A binder for this site on YtrA, an HTH-type transcriptional repressor from Oceanivirga, has a mixed surface to cover. Leucines and isoleucines lie among lysines, glutamates and an aspartate, mostly on helices. Burying the greasy side chains is favorable, but taking water away from their charged neighbors is costly unless the binder supplies partners for them.

Target sequence: MEFNNKSPIYIQIVDEIIDDIIKKKYVAGEKMISIRDLAVKYTINQNTAMKCLKELELLGIIENRRGIGYFLTEDSKKISSLKKEKVKTSIKNFIKDMSVAGFTKDEIIELIEKEYE

Starting antibody Fv: VH: DVQLQESGPSLVKPSQTLSLTCSVTGDSIENGQGSWIRKFPGNRLEYMGYVIIYGLAVYNPSLKSRISITRDTSKNQYYLDLNSVTTEDTATYYCANLLNDYWGQGTLVTVSA VL: DIVLTQSPATLSVTPGNSVSLSCRASQSVNTELHWYQQKSHESPRLLIKAASTLESGIPSRFSGSGSGTDFTLSINSVETEDFGMYFCQQLLVPPQTFGGGTKLEIK

Predicted complex (target, then binder):
């Protein structure tokens, strides 16, 4: 994975894990990637990997079961809310880009409808 | 140059909500972290919490029931709301990024009747 | 939360002498510990990151050491500009708590 220099690395990894959760790579209550495997996957030190998983725990997205590891929350409302916020952000960025390019709302809607054909 | 500047009231009455704004210039907050820290009169620092992408926030458990940290990426601002304040919330409030590379100048908020 | 205990609370020193400040963590923070200086009416200023890495622009008379739970900030040949508050902060486990501080004052 390539990291950009504008965001803290742990934020970028947290965002990647959120994407995996939204894509249903994990089901509710499933065991998450370990600290060691996360560190290997992203070529980061174990302190950074630990920070990423602890961040997700404090956000309520994953749960620590002492001596076993981290597990995806059973709280389906938390996951649904997270997906909603990520989609909202993507829509805001899309609208901003189209407005900068000079498209009106009606033109954008027409283009979207055309792509669904 | 990234600069952070706190703004808001300098005097708040007990039981009211303290509301502060952190205005960021020199970089976008879209992929950043906005932290709030306060310094009490006895020189003790307390990390209050932070907000990151998608409005995800982590709070100090001691404040969890009273605190809200939010952001508006279109205004490039972070916000702190602290509910139900008492005189014990009198402090200098700072906004900062997670790595503590940049701090605001701080704003003194006094809570008194 | 990880509790950071700084000692002593106040340290009186004559300029030219050397001092050491202690920060002890309630559990291991590996090397994820920063040291800050805060003078009156100023924002905190980062001195040492990751226990021992001197921040750019900080005089070489400052140094940091330690890992796990016990950390030390050393100031070799204290200057008058060094008086003020010193804080440690752990960054391994959110929330990134601060220590209670050590006041360095003129003897």
């Amino acid at each position: 994975m390539e990291f950009n220099n504008k965001s803290p690395i742990y934020i970028q990894i947290v965002d990647e894990i959120i994407d995996d959760i939204i894509k249903k790579k994990y089901v509710a209550g499933e065991k998450m990637i370990s600290i060691r495997d996360l560190a290997v996957k992203y070529t980061i030190n174990q302190n950074t990997a630990m920070k990423c998983l602890k961040e997700l725990e404090l956000l309520g997205i994953i749960e620590n079961r002492r001596g076993i590891g981290y597990f995806l929350t059973e709280d389906s409302k938390k996951i649904s809310s997270l997906k909603k916020e990520k989609v909202k952000t993507s829509i805001k960025n899309f609208i901003k880009d189209m407005s900068v390019a000079g498209f009106t709302k009606d033109e954008i809607i027409e283009l979207i409808e055309k792509e669904y054909e | 140059d990234v600069q952070l500047q706190e703004s808001g009231p300098s005097l708040v009455k007990p039981s009211q909500t303290l509301s502060l704004t952190c205005s960021v210039t020199g970089d976008s907050i879209e992929n950043g972290q906005g932290s709030w820290i306060r310094k009490f009169p006895g020189n003790r620092l307390e990390y209050m919490g932070y907000v990151i992408i998608y409005g995800l926030a982590v709070y100090n458990p001691s404040l969890k029931s009273r605190i809200s940290i939010t952001r508006d990426t279109s205004k490039n601002q972070y916000y702190l709301d602290l509910n139900s304040v008492t005189t014990e919330d009198t402090a200098t409030y700072y906004c900062a990024n997670l790595l503590n590379d940049y701090w605001g100048q701080g704003t003194l908020v006094t809570v008194s009747a | 939360d990880i509790v950071l205990t700084q000692s002593p609370a106040t340290l009186s020193v004559t300029p030219g002498n050397s001092v050491s400040l202690s920060c002890r963590a309630s559990q291991s923070v590996n090397t994820e510990l920063h040291w800050y200086q805060q003078k009156s009416h100023e924002s905190p200023r980062l001195l040492i990151k990751a226990a021992s890495t001197l921040e750019s622009g900080i005089p070489s008379r400052f140094s940091g050491s330690g890992s796990g739970t016990d950390f030390t900030l050393s100031i070799n040949s204290v200057e008058t500009e060094d008086f003020g508050m010193y804080f440690c902060q752990q960054l391994l486990v959110p929330p990134q708590t601060f220590g209670g501080g050590t006041k360095l004052e003129i003897k």

All structures and outcomes here come from computation, and none has been measured in an experiment. Binder residues are marked heavy or light, all others belong to the target, and numbering is sequential along each chain. Each trial mutates the parent, meaning the best design so far, and is compared with it.

## Trial 1

Is there any binding benefit from heavy N31Y with light E32D?

Result: No predicted benefit and no harm, so the parent stays. In CDR-H1, heavy Asn31 grazes target Ser7, Pro8 and Ile11, while the tyrosine rests on Ser7. In CDR-L1, light Asp32 replaces a faint contact with target Asn47 by a salt bridge to Lys51, which also hydrogen-bonds to the light Leu91 backbone. The contacts do not explain why these additions bring no gain.

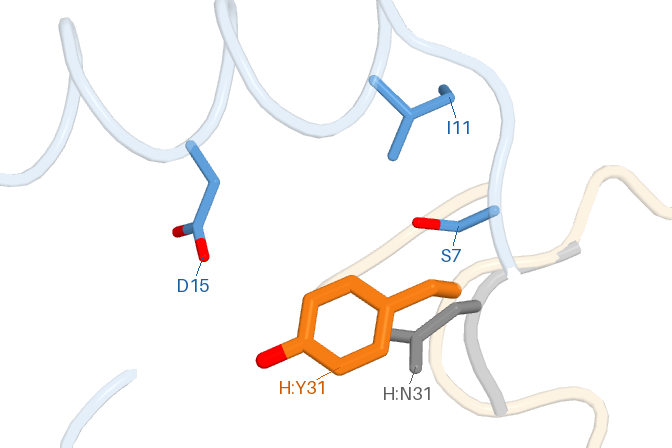
Heavy N31Y, with the old side chain gray, the new one orange, and target Ser7, Ile11 and Asp15 blue. In every panel, a dashed line is a polar contact in that particular model; the text follows the consensus of the predictions, so the two can differ.

## Trial 2

Do heavy G32Q and L99D strengthen the binder's hold on the target?

Result: Yes, predicted binding strengthens, and both mutations carry forward. Neither original residue has a steady contact. Now heavy Gln32 in CDR-H1 hydrogen-bonds to the backbone of target Lys6. Heavy Asp99 in CDR-H3 lies against Pro8 and Tyr10, hydrogen-bonds to Tyr10 and forms a salt bridge with Lys51. These polar links, beyond the means of glycine or a leucine side chain, probably outweigh a lost hydrogen bond between light Asn30 and target Asn47.

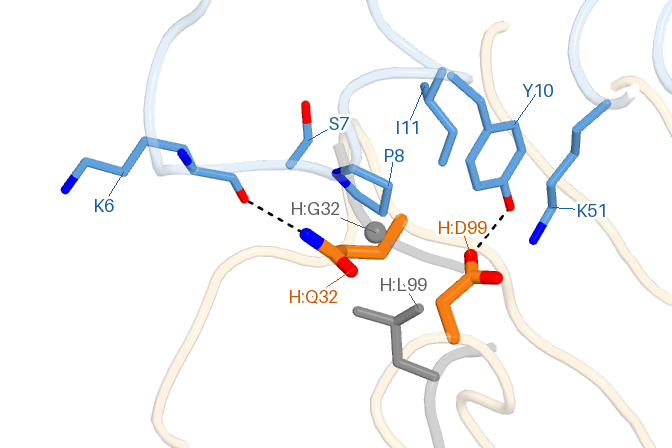
Heavy L99D and G32Q beside target Lys6, Pro8, Tyr10 and Lys51.

## Trial 3

Does the variant with heavy Y54E and L56Y outperform the parent?

Result: No, it is predicted to do far worse and is dropped. In the parent's CDR-H2, heavy Tyr54 hydrogen-bonds to target Asp15 and nestles among Ile18, Glu85, Lys86 and Thr89, while heavy Leu56 meets Leu59 and Leu82. The variant cannot be placed reliably, so its contacts are unknown. Replacing a broad ring with a negative charge near two target acids is one plausible cause.

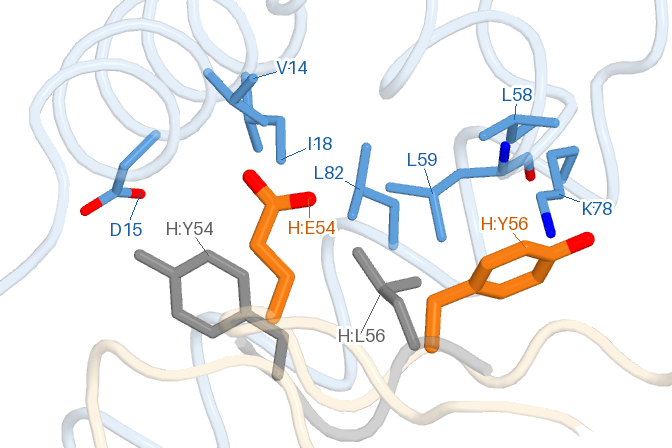
Heavy Y54E and L56Y laid onto the parent's pose, near target Asp15, Ile18, Leu59 and Leu82.

## Trial 4

What do heavy Y50W and D99E do to affinity?

Result: They reduce predicted affinity, and neither is kept. Heavy Tyr50 in CDR-H2 hydrogen-bonds to target Glu55, which tryptophan only brushes. Heavy Glu99 still lies against Pro8 and Tyr10, but loses the aspartate's hydrogen bond to Tyr10 and its salt bridge to Lys51. Keeping the charge seems insufficient when the side chain is one carbon longer, though either mutation could account for the decline.

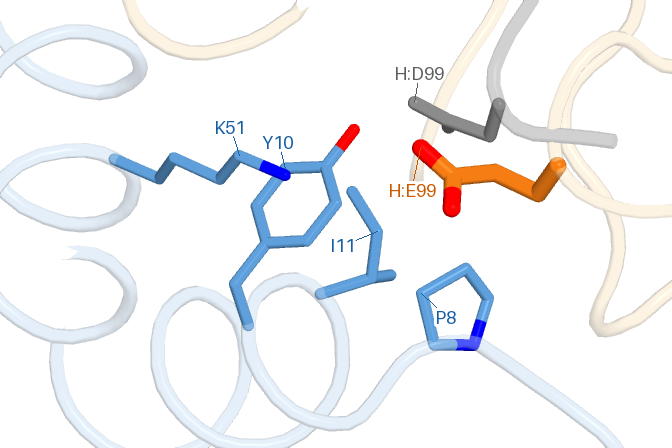
Heavy D99E with target Pro8, Tyr10, Ile11 and Lys51.

## Trial 5

Does binding gain anything from heavy Q33D and Y50L?

Result: Nothing. The pair is a large predicted liability and is discarded. In the parent, heavy Gln33 in CDR-H1 skims target Tyr10 and Ile11, and heavy Tyr50 hydrogen-bonds to Glu55. No trustworthy pose emerges for the variant. Leucine cannot supply that bond, and the new aspartate may repel Glu55.

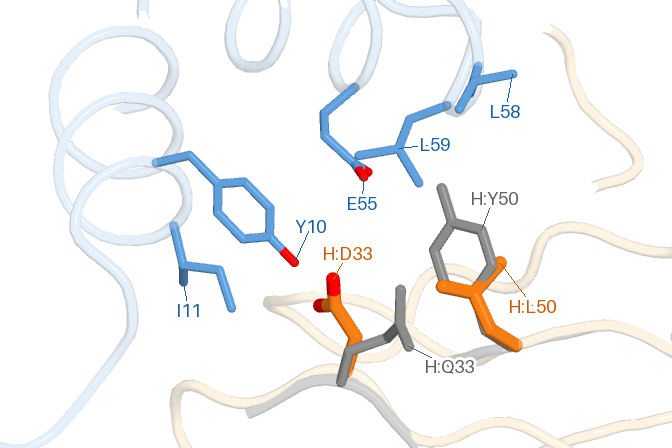
Heavy Q33D and Y50L superimposed on the parent's pose, with target Tyr10, Ile11 and Glu55.

## Trial 6

Do heavy Y54W and D99Y tighten the binder's grip?

Result: No, modelled binding gets much weaker, and the parent stands. Heavy Trp54 keeps most of the tyrosine's packing and gains a backbone hydrogen bond with target Thr89, but loses the bond to Asp15. Heavy Tyr99 gives up all the aspartate's steady contacts with Pro8, Tyr10 and Lys51, and heavy Gln32 releases Lys6. Added aromatic bulk appears to be a poor substitute for these polar links.

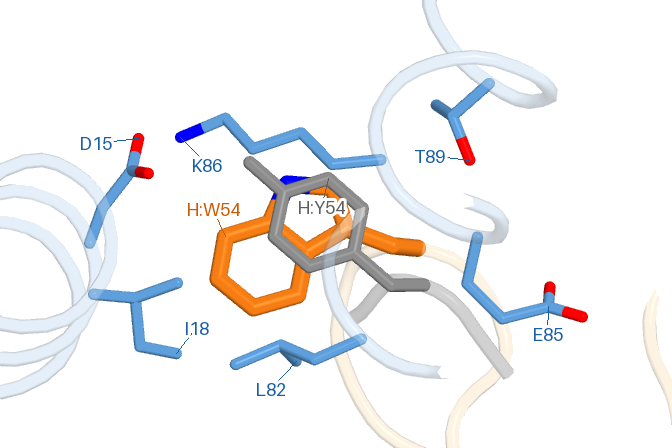
Heavy Y54W among target Asp15, Ile18, Leu82, Lys86 and Thr89.

## Trial 7

Is it fair to say that heavy E30I with light P94Q beats the parent?

Result: No, computed performance is on par, and neither is adopted. Heavy Glu30 in CDR-H1 hydrogen-bonds to target Asn93, which isoleucine merely grazes. In CDR-L3, light Gln94 rests on target Leu58 as the proline does. The bond to Asn93 therefore looks dispensable.

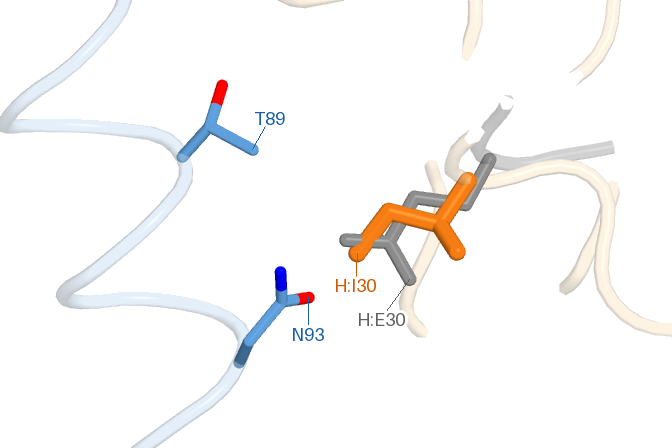
Heavy E30I near target Thr89 and Asn93.

## Trial 8

How do heavy I52L and L56Y affect affinity?

Result: They lower expected affinity, so the parent remains. In CDR-H2, heavy Ile52 lightly touches target Ile11 and Leu59, whereas leucine sits against Ile11 and Glu55. Heavy Tyr56 keeps Leu59 but loses Leu82, and heavy Val58 slips off Leu59. Although light Asn30 regains its bond to Asn47, the target's leucine patch seems less well covered, perhaps because tyrosine fits it poorly.

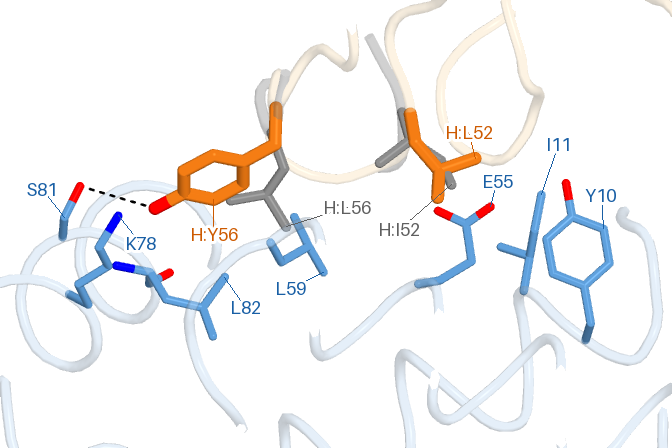
Heavy L56Y and I52L with target Ile11, Glu55, Leu59 and Leu82.

## Trial 9

Is there any benefit from heavy N31Y with light P94F?

Result: Yes, a predicted benefit, and this becomes the parent. Where the asparagine makes only glancing contacts, heavy Tyr31 lies against target Ile11 and Asp15 and forms a backbone hydrogen bond with Ser7. Light Phe94, like proline, meets Leu58, but offers more nonpolar surface. Heavy Ile52 gains contact with Glu55 as heavy Ile53 leaves Ile11. Since N31Y brings no gain alongside light E32D in trial 1, the phenylalanine may matter, but neither mutation is tested alone.

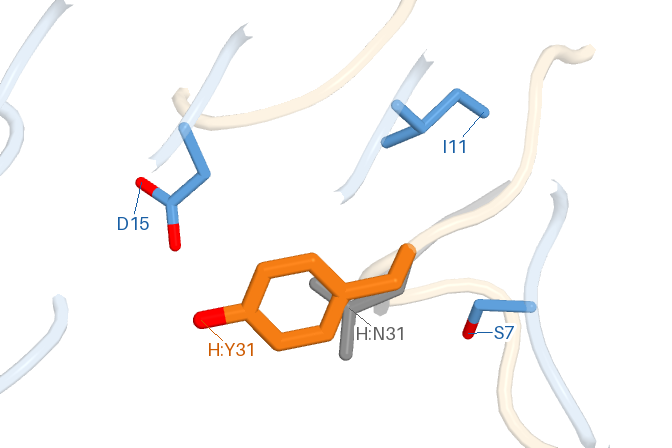
Heavy N31Y alongside target Ser7, Ile11 and Asp15.

## Trial 10

Do heavy Y50M and V58P make the binder hold on more firmly?

Result: No, predicted binding is far weaker, and both are rejected. Heavy Met50 contacts target Leu58 in place of the tyrosine's bond to Glu55. In the same loop, heavy Pro58 keeps the valine's contact with Leu58 but loses Leu59. The binder shifts, and heavy Gln33 picks up Glu55 while the hydrogen bonds to Lys6 and Ser7 break. Proline's constrained backbone may distort CDR-H2.

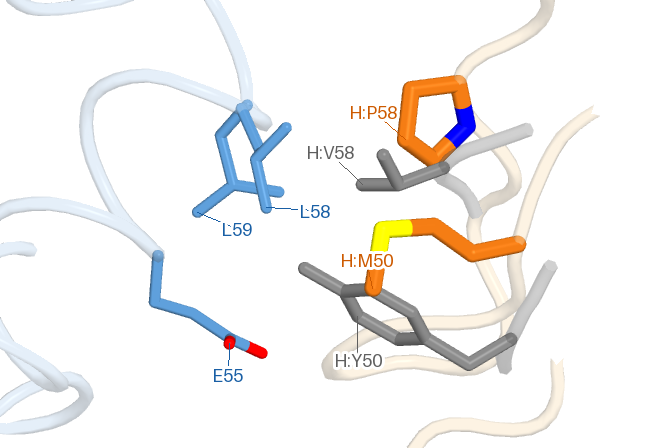
Heavy Y50M and V58P facing target Glu55, Leu58 and Leu59.

## Trial 11

Does the heavy Y50L and L56I variant outdo the parent?

Result: No, the two are predicted to be level, and the parent stays. Heavy Leu50 loses the bond to target Glu55 and only skims Leu58. Heavy Ile56 keeps Leu59 and trades Leu82 for Glu85. The binder again moves, losing hydrogen bonds to Lys6 and Ser7, while heavy Gln33 switches from Tyr10 to Glu55. That switch may compensate for the missing tyrosine, something the aspartate in trial 5 would be ill suited to do.

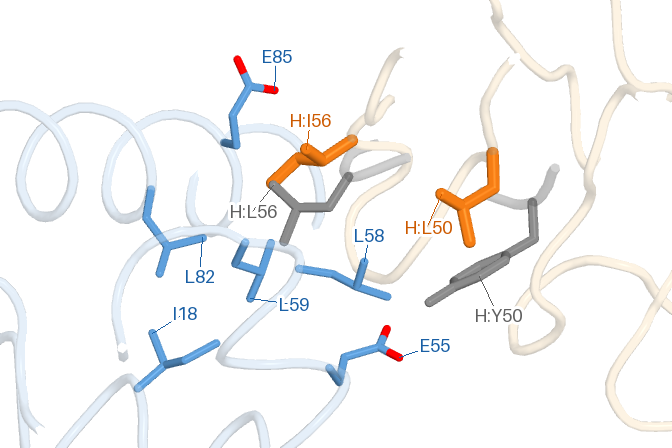
Heavy L56I and Y50L with target Glu55, Leu58, Leu59, Leu82 and Glu85.

## Trial 12

What happens to affinity with heavy Q33K and light L92A?

Result: Predicted affinity rises, and both mutations join the parent. Heavy Lys33 keeps the glutamine's hydrogen bond to target Tyr10 and adds a salt bridge to Glu55. Light position 92 in CDR-L3 hardly reaches target Lys54 as either leucine or alanine, but light Glu32 now forms a salt bridge with that lysine. The two new charge pairs are the likely source of the gain.

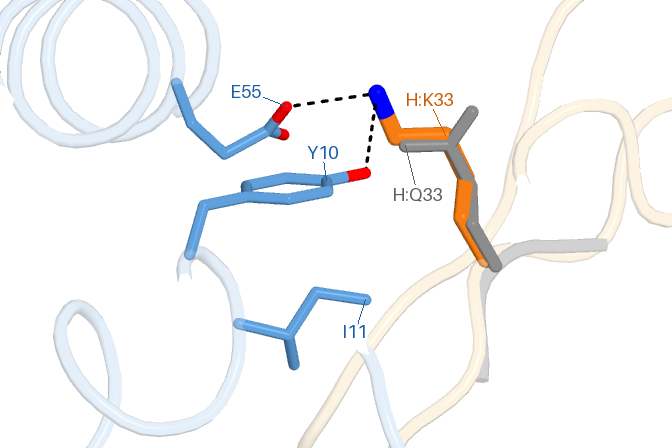
Heavy Q33K beside target Tyr10, Ile11 and Glu55.

## Trial 13

Is there any advantage in heavy D99L with light E32D?

Result: None. They are a severe predicted liability and are dropped. Heavy Leu99 still rests on target Pro8 and Tyr10, but cannot reproduce the aspartate's hydrogen bond to Tyr10 or salt bridge to Lys51. The shorter light Asp32 loses the bridge to Lys54. Packing alone apparently cannot replace these charge pairs.

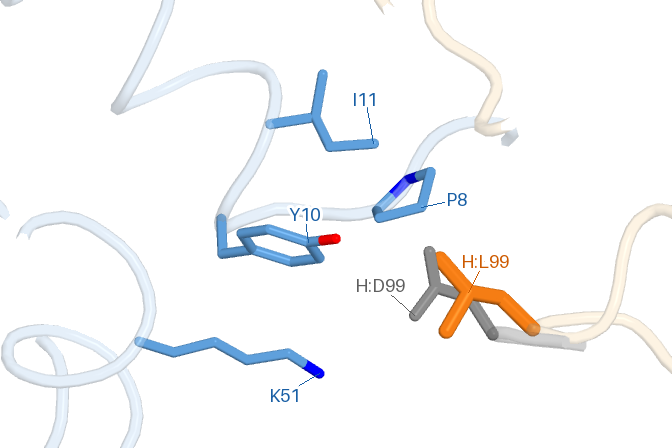
Heavy D99L against target Pro8, Tyr10, Ile11 and Lys51.

## Trial 14

Do heavy Y31K and light E55Q strengthen binding?

Result: No, modelled binding stays roughly where it is, and the parent is unchanged. Heavy Tyr31 covers target Ile11 and, in this parent, hydrogen-bonds to Asp15. Lysine instead makes a salt bridge to Asp15 and a backbone hydrogen bond with Ser7, seemingly an even trade. Light position 55 in CDR-L2 has no lasting contact in either form.

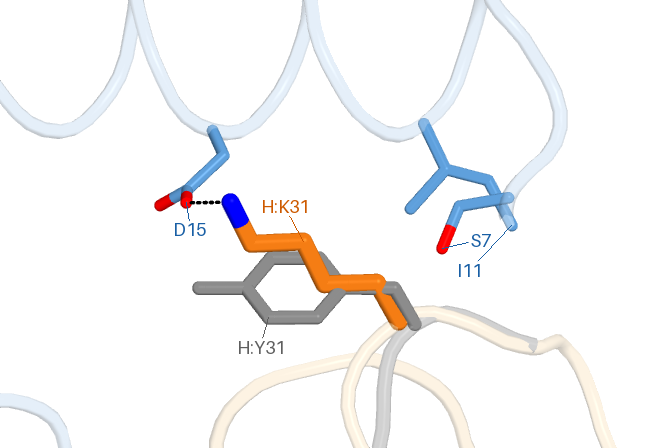
Heavy Y31K near target Ser7, Ile11 and Asp15.

## Trial 15

Is it correct to say that the heavy I53V and Y54D variant surpasses the parent?

Result: No, it is predicted to underperform and is set aside. Heavy Val53 touches target Asp15 just as isoleucine does. Heavy Asp54 gains a salt bridge to Lys86, but gives up most of the ring's packing and puts a negative charge beside Asp15. Heavy Glu30 also loses its bond to Asn93. One salt bridge probably cannot pay for the lost surface and added repulsion.

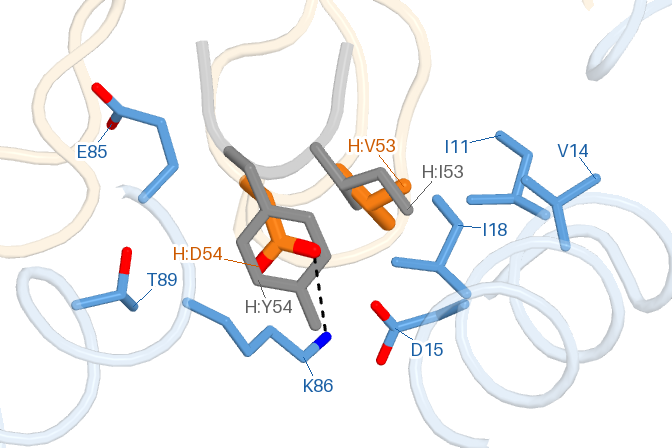
Heavy Y54D and I53V among target Asp15, Ile18, Glu85 and Lys86.

## Trial 16

What do light V93S and F94Y do to affinity?

Result: They leave computed affinity about the same, and neither is retained. Light position 93 in CDR-L3 makes no steady contact as valine or serine. Light Tyr94 lies on target Leu58 as phenylalanine does, suggesting that the hydroxyl adds little to the ring.

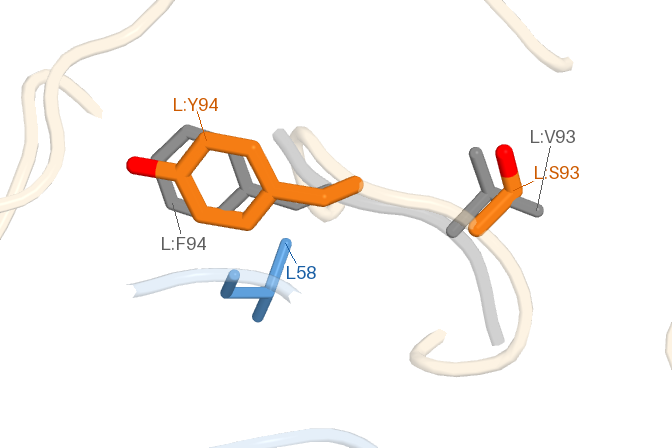
Light F94Y and V93S with target Leu58.

## Trial 17

Does any binding benefit come from heavy E30H and Y54Q?

Result: No, they are a predicted liability, and the parent stays. Heavy His30 loses the hydrogen bond to target Asn93. Heavy Gln54 preserves the bond to Asp15, but loses the bond to Lys86 and the ring's broad packing. Because trial 7 tolerates losing the Asn93 bond, the missing tyrosine is the likelier cause.

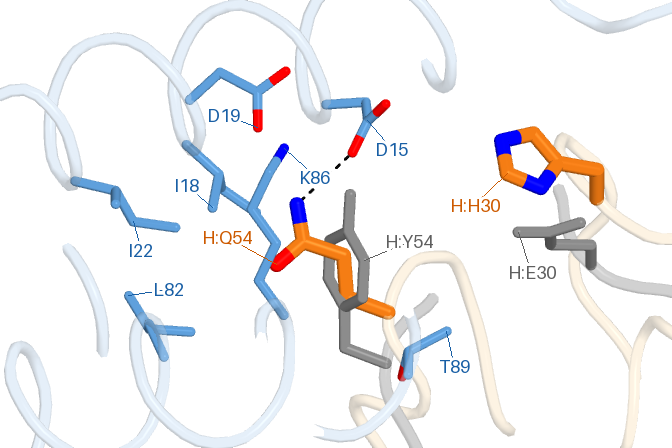
Heavy Y54Q and E30H with target Asp15, Ile18, Lys86 and Thr89.

## What does this target want from a binder?

The best design comes from trial 12. It carries heavy N31Y, G32Q, Q33K and L99D with light L92A and P94F. Its interface is modelled with confidence, and it is predicted to bind far better than the start.

Final sequence: VH: DVQLQESGPSLVKPSQTLSLTCSVTGDSIEYQKGSWIRKFPGNRLEYMGYVIIYGLAVYNPSLKSRISITRDTSKNQYYLDLNSVTTEDTATYYCANLDNDYWGQGTLVTVSA VL: DIVLTQSPATLSVTPGNSVSLSCRASQSVNTELHWYQQKSHESPRLLIKAASTLESGIPSRFSGSGSGTDFTLSINSVETEDFGMYFCQQLAVFPQTFGGGTKLEIK

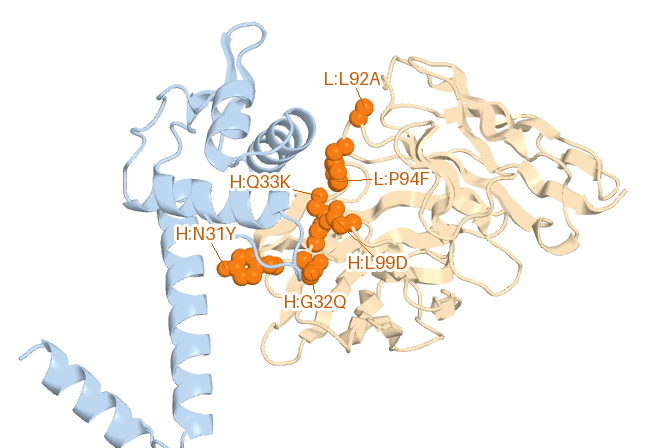
The final complex, with the target pale blue, the binder pale orange and the side chains that differ from the start as orange spheres.

The predictions favor nonpolar packing combined with well-placed partners for the target's charges, although paired mutations make each residue's share an inference. Heavy position 54 does best as tyrosine, which both packs broadly and hydrogen-bonds to target Asp15 and Lys86. Aliphatic side chains at heavy 52, 56 and 58, with an aromatic ring at light 94, cover target Ile11, Leu58, Leu59 and Leu82.

The favored charge pairs are heavy Asp99 with target Lys51, heavy Lys33 with target Glu55, and light Glu32 with target Lys54. Length appears to matter as well as charge. Heavy Gln32 bonds to the target's Lys6 backbone, heavy Tyr50 gives Glu55 another partner, and either tyrosine or lysine at heavy 31 serves Asp15.

The predictions argue against acids at heavy 33 or 54, replacing heavy Tyr54 or Asp99, tyrosine at heavy 56, and proline at heavy 58. Heavy 30 and light 55 and 93 look more forgiving.